# Design review: a minibinder against a DUF3892 domain-containing protein

The binder covers an exposed helix on a DUF3892 domain-containing protein from Bacteroidota, along with the strands and loops on either side. One flank offers a cluster of aromatic side chains, the other a smaller hydrophobic patch edged with polar groups.

Target sequence: MTFKHQVHCVILKEIAGQKVLTHICGKNQKGEMWNIGIEQAASGIATGMWEFFIVHDSKHIPLEFAQTEIGISLTTSGTPQNLLLELTPCNIL

Starting binder, 88 residues: SSLEEKEEHIRRILSRNPEKLRVLLEILERNSEDPDLKEKLKKFLKMLENDPDNEEVREEVVEFLMEFFKAIIKEFMELEKDFDDDED

The two are predicted to dock like this:
């Protein structure tokens, strides 16, 4: 049985006029926030250690790899695309 | 699960998934400050692109990546504790 982790919010940074996903964040069962960098998340997915998803319209939508101009990132599977960018921002660091 | 069991599981996944190998190599290459290492990583990426079905190349890349991930696996196991409470 593979455990999947819900992403509740994201951190975006503006680089060269574009919003770049830098972190995904979620809550554990106690409501405590965690966050990880997007490359750590991608590495965890690639090694099979982790799976991530969001909830949109009561459906679990898994995350998959995305190639961007600045490197490897993540996106939601299927259509509509880029639902990660619609999540509430986490605390900005 | 023991560290050795996780390493073996990861090795199996990577041996079967060239896209995942490419993803990890790209992340390592982007984050490496050592120019000799960056060049080696770029070479591996090119070899996989040119001959994606070459089992010998794929196996060489997997062995190289596993040497880097031994310490990283421990770090990821610690991070997992923060994602969800494993109450079971």
């Amino acid at each position: 049985m593979t455990f999947k982790h819900q992403v509740h919010c994201v951190i975006l940074k503006e680089i060269a006029g574009q919003k770049v996903l830098t972190h995904i964040c979620g809550k554990n069962q106690k409501g405590e926030m965690w966050n990880i960098g997007i490359e750590q998340a991608a590495s965890g997915i690639a090694t099979g250690m982790w799976e991530f998803f969001i909830v949109h319209d009561s459906k679990h939508i898994p995350l998959e790899f995305a190639q961007t101009e600045i490197g490897i990132s993540l996106t939601t599977s299927g259509t509509p695309q880029n639902l990660l960018l619609e999540l509430t921002p986490c605390n900005i660091l | 699960s023991s560290l050795e069991e996780k390493e073996e599981h990861i090795r199996r996944i990577l041996s079967r998934n060239p896209e995942k190998l490419r993803v990890l190599l790209e992340i390592l290459e982007r984050n490496s400050e050592d120019p000799d290492l960056k060049e080696k990583l770029k070479k591996f990426l090119k070899m996989l692109e040119n001959d994606p079905d070459n089992e010998e190349v794929r196996e060489e890349v997997v062995e190289f990546l596993m040497e880097f991930f031994k310490a990283i696996i421990k770090e990821f196991m610690e991070l997992e504790k923060d994602f969800d409470d494993d109450e079971d």

Binder helix 2 lies along the target helix (E39 to T47) and reaches target F65 and I72. Binder helix 4 covers the aromatic cluster around target W50, while helix 1 touches target T47 and M49. All structures and binding changes here are computed, and none has been checked by experiment. Each mutant is built on the reference, the best design so far, and compared with it. Edits always name binder residues.

## I10Y/E26D

I10Y/E26D is expected to weaken binding greatly. In the reference, binder I10 rests on target T47 and M49, and binder E26 on target I72. The mutant cannot be placed reliably, so its contacts are unknown. Tyrosine may be too bulky, or aspartate too short, and the starting design remains the reference.

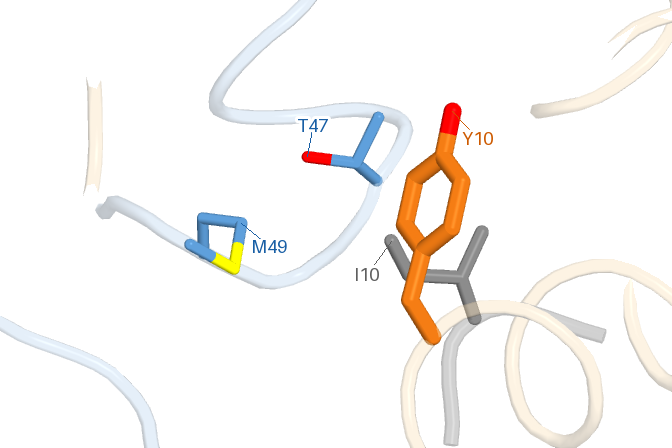
I10Y beside target T47 and M49, with the old side chain gray, the new one orange and target residues blue. Throughout, dashed lines are the polar contacts of just the one model drawn; the description keeps to bonds found in a majority of the models.

## I13E/E80D/D85E

Applied to this binder, I13E/E80D/D85E yields a looser predicted complex. Binder E13 gains contact with target T47 and G48, which isoleucine only grazes. However, D80 keeps the hydrogen bond to target W50 without the packing, and E85 leaves target N28 and K30 to sit near target E32. Lost packing and repulsion between like charges plausibly outweigh the gain.

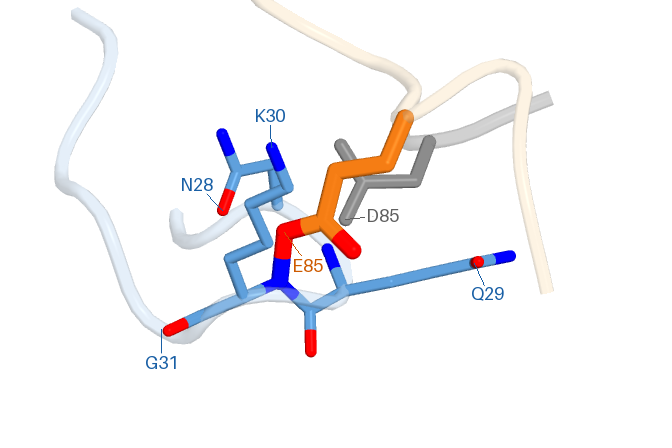
D85E with target N28, Q29, K30 and G31.

## N31R/F83Y

Judged against the reference, N31R/F83Y confers sharply diminished predicted binding. Before the edits, binder N31 hydrogen-bonds to target E39, and binder F83 sits among target H5, W34, I36, W50 and F52. No dependable arrangement emerges for the mutant. Arginine may overshoot its partner, or the tyrosine hydroxyl may fit poorly in a largely nonpolar site.

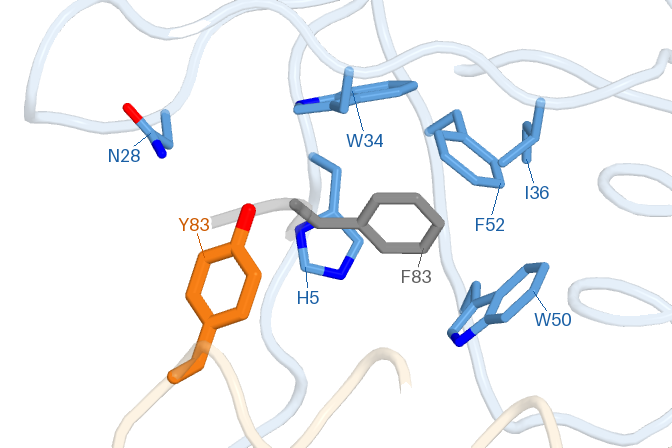
F83Y, laid onto the earlier design's pose, among target H5, W34, I36, W50 and F52.

## R30Q/E80A

The R30Q/E80A form is modelled to perform far worse than the reference. Binder R30 makes a salt bridge with target E39 and a hydrogen bond to the backbone of target I70. Glutamine lacks the charge for that bridge, and alanine cannot replace the hydrogen bond from binder E80 to target W50. Either loss could matter, though the mutant's placement is too uncertain to tell.

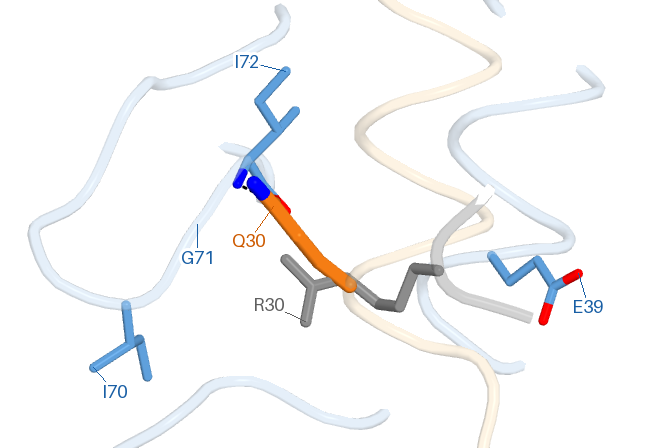
R30Q with target E39, I70, G71 and I72.

## R30T/E80Y

The R30T/E80Y mutant is predicted to bind much less tightly than the reference. Again there is no trustworthy bound structure. Threonine is short and neutral where arginine reaches target E39, and tyrosine puts a large ring where glutamate meets target W50. Because the same positions change together, their costs remain entangled.

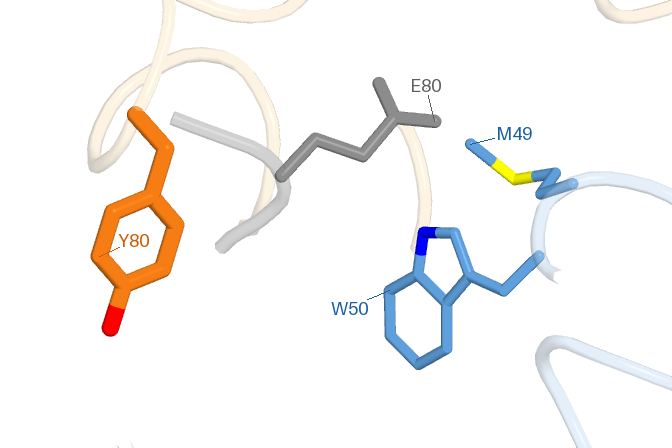
E80Y, laid onto the earlier design's pose, beside target M49 and W50.

## F76R/E80N

The prediction is that F76R/E80N weakens binding severely. Binder F76 covers target S43, G44, M49 and W50. Arginine retains M49 and W50, reaches target Q40 and hydrogen-bonds to S43, but brings charge onto a mostly nonpolar surface, which is probably costly. Binder N80, like aspartate, keeps the bond to target W50 and loses the packing.

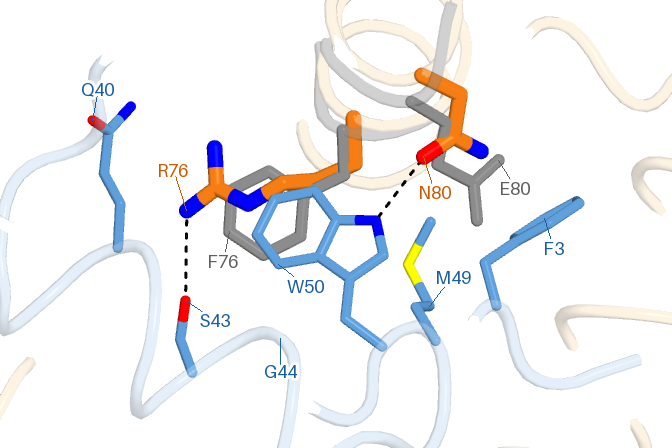
F76R/E80N with target Q40, S43, G44, M49 and W50.

## L24M/D85G

L24M/D85G yields a binder computed to hold the target more tightly. Methionine covers the same target S43, A46 and T47 as leucine, perhaps with a more adaptable fit. Glycine trades packing on target N28 and K30 for a backbone hydrogen bond to K30. Elsewhere, binder E19 and K20 gain target F65, and binder I27 exchanges target I72 for A42. Both edits enter the reference.

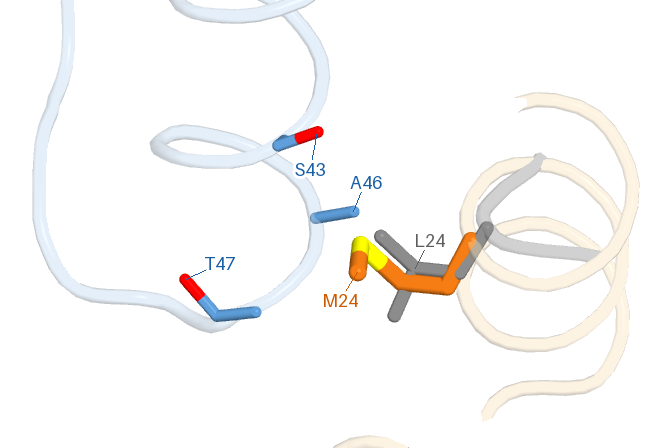
L24M against target S43, A46 and T47.

## E26D/F76M

Compared with the new reference, E26D/F76M confers much poorer predicted binding. The shorter D26 loses target I72 and finds no lasting partner. M76 keeps target W50 but meets H5 and F52 in place of S43, G44 and M49. That shift suggests the binder sits differently, so hydrophobic character alone may not suffice at position 76.

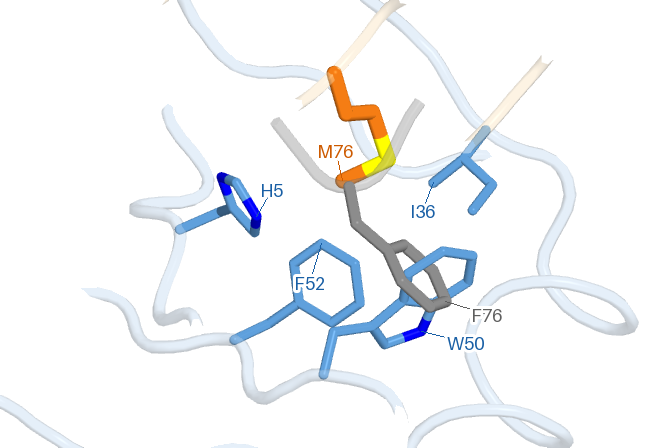
F76M, with the old binder laid onto the new pose, near target H5, I36, W50 and F52.

## F76L/E80Q

Against the target, the F76L/E80Q form is predicted to perform better than the reference. Leucine preserves the contacts with target S43, G44, M49 and W50, so a ring appears unnecessary. Glutamine has glutamate's reach without its charge, keeping the hydrogen bond to target W50 while now packing against target F3. Binder L79 also gains target Q40. Both edits carry forward.

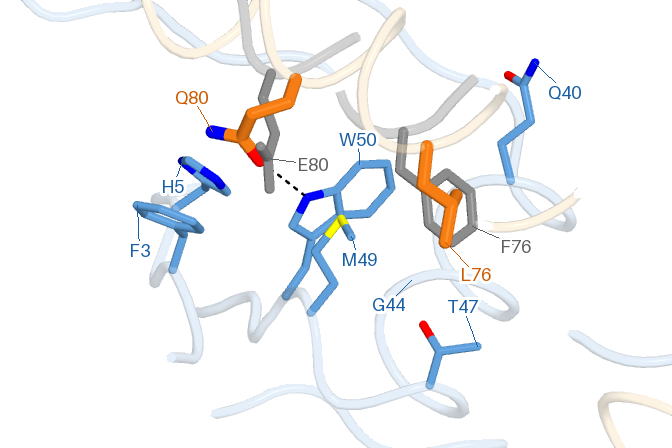
F76L/E80Q with target F3, Q40, G44, M49 and W50.

## I10V/E26Q/F83M

The I10V/E26Q/F83M mutant is computed to bind more tightly than the reference. Valine still touches target T47, and Q26 exchanges packing on target I72 for a hydrogen bond to target Q67. Flexible M83 keeps all of phenylalanine's partners and may let helix 4 settle more closely: binder L79 gains target I36, binder Q80 bonds to target H5, and binder D84 forms a backbone-to-backbone hydrogen bond with target Q29. All three edits are kept, with no way to assign individual credit.

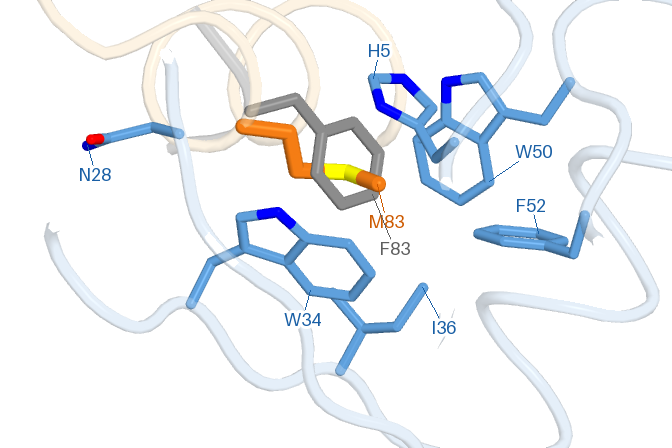
F83M among target H5, W34, I36, W50 and F52.

## K20F/Q80I/G85Y

K20F/Q80I/G85Y is expected to weaken binding. F20 meets the same target A46 and F65 as lysine, and Y85 adds packing along target N28, Q29 and K30. I80 lies against target F3 and W50 but cannot hydrogen-bond to H5 or W50, and the backbone bond from binder D84 to target Q29 disappears. The added packing seemingly fails to repay these polar losses.

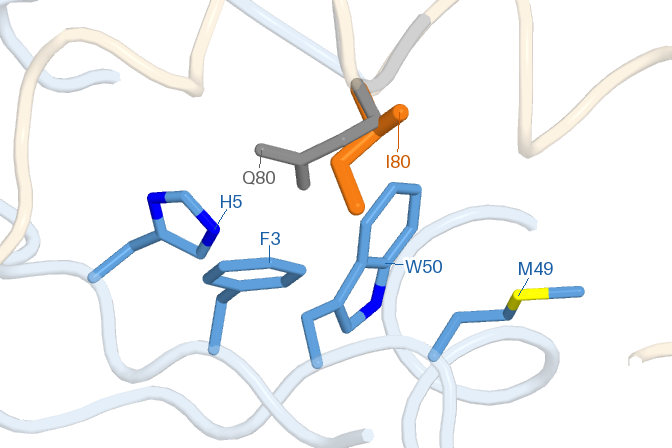
Q80I with target F3, H5, M49 and W50.

## D84L/G85Q

D84L/G85Q yields a binder roughly equivalent to the reference in predicted affinity. L84 gives up the backbone bond to target Q29 and leans on target F3 and H5. Q85 hydrogen-bonds to target N28 and the backbone of K30, while binder Q80 loses its bond to target H5. Gains and losses appear to cancel, and the reference stands.

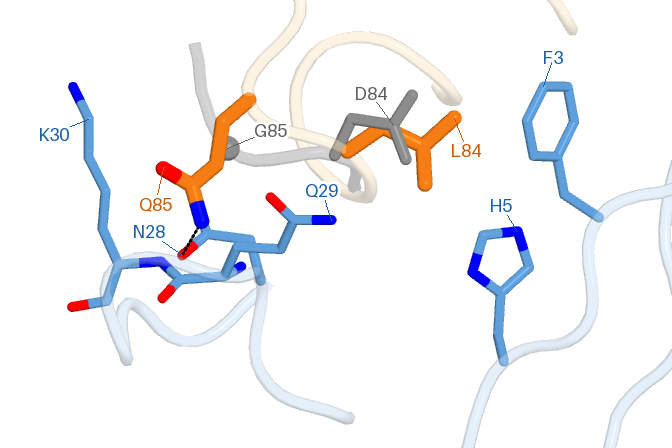
D84L/G85Q with target F3, H5, N28, Q29 and K30.

## E75K/L79I/D88N

Judged against the reference, E75K/L79I/D88N confers no appreciable change in modelled binding. K75 loses glutamate's hydrogen bond to target Q40, and I79 retains target Q40 and W50 but drops I36. Binder position 88 has no stable contact in either form. The lost interactions seem to be minor, and the edits are not adopted.

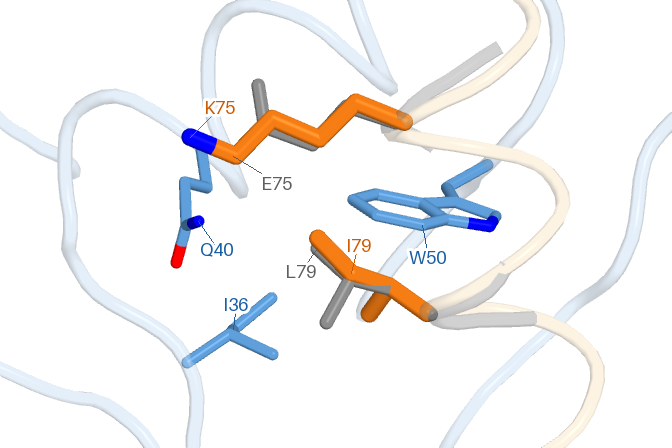
L79I and E75K with target I36, Q40 and W50.

## R22Y/V23F

The R22Y/V23F form is predicted to perform worse than the reference. Y22 loses arginine's faint contact with target Q67. F23 keeps valine's partners, target F65 and I72, and adds Q67, but binder E19 and K20 both come away from F65. The larger ring may prop that end of helix 2 off the surface.

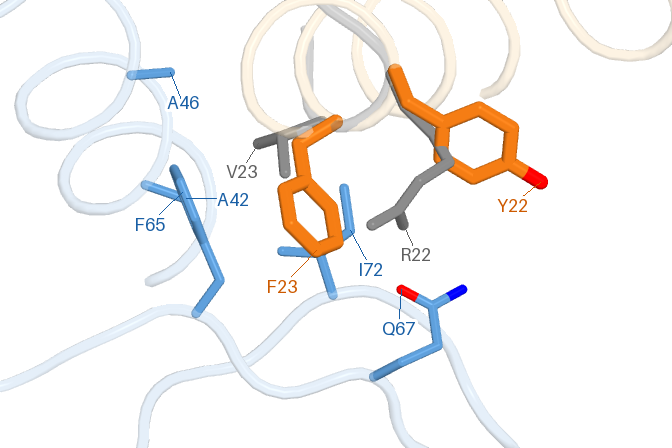
V23F and R22Y with target A42, A46, F65, Q67 and I72.

## I73Q/L76K/D84N

The I73Q/L76K/D84N mutant is modelled to bind far less tightly than the reference. K76 hydrogen-bonds to target S43 and keeps M49 but loses W50. Q73 gives up a marginal contact with target M49, while N84 adds a hydrogen bond to target Q29. Binder E19 and K20 also lose target F65. As with arginine, charge at position 76 is a likely liability, though it is not tested alone.

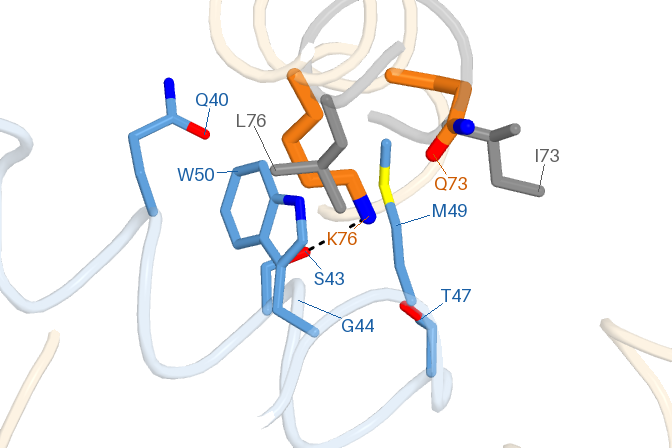
L76K and I73Q with target S43, G44, T47, M49 and W50.

## I73F/L76P

The expectation is that I73F/L76P weakens binding. F73 gains packing on target T47 and M49, while P76 keeps target M49 and W50 but loses S43. Binder I27 also parts from target E39. Proline lacks the backbone amide hydrogen that a helix relies on, so it may distort helix 4.

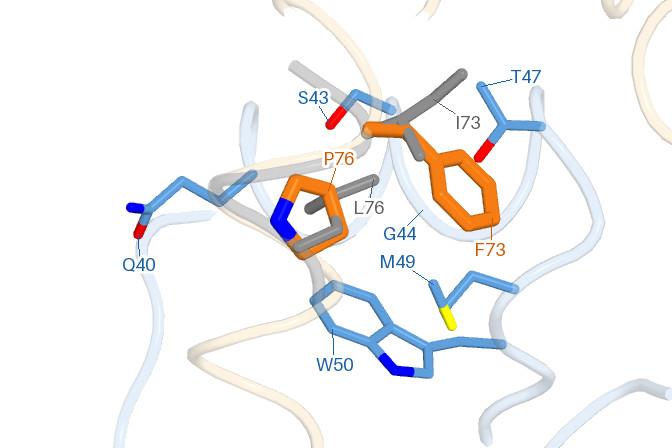
L76P and I73F with target S43, G44, T47, M49 and W50.

## The final design: I10V/L24M/E26Q/F76L/E80Q/F83M/D85G

The best design overall combines L24M/D85G, F76L/E80Q and I10V/E26Q/F83M. It is predicted to bind far better than the starting design, and its interface is modelled with confidence.

Final sequence: SSLEEKEEHVRRILSRNPEKLRVMLQILERNSEDPDLKEKLKKFLKMLENDPDNEEVREEVVEFLMEFFKAIIKELMELQKDMDGDED

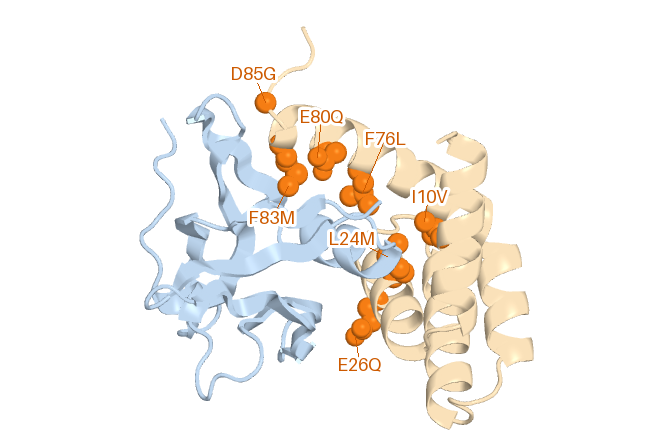
The whole final complex, with the target pale blue, the binder pale orange and side chains that differ from the start as orange spheres.

## What this target wants from a binder

On binder helix 4, the predictions favor nonpolar side chains of moderate size around target W50: leucine at 76, leucine or isoleucine at 79, and methionine at 83. At binder position 80 they favor glutamine, which can hydrogen-bond to target H5 and W50 while touching F3. Binder positions 75, 84, 85 and 88 tolerate some change.

On helix 2, they favor compact V23 against target F65 and I72, M24 and I27 along the target helix, and Q26 bonded to target Q67. Binder R30 and N31 are best kept as polar partners for target E39, and a small hydrophobic residue at binder position 10 suits target T47.

The predictions disfavor positive charge or proline at binder position 76, shorter or nonpolar side chains at 80, aspartate at 26, large rings at 10 and 23, and glutamate at 85 near target E32. Each of these preferences is inferred from edits made in combination.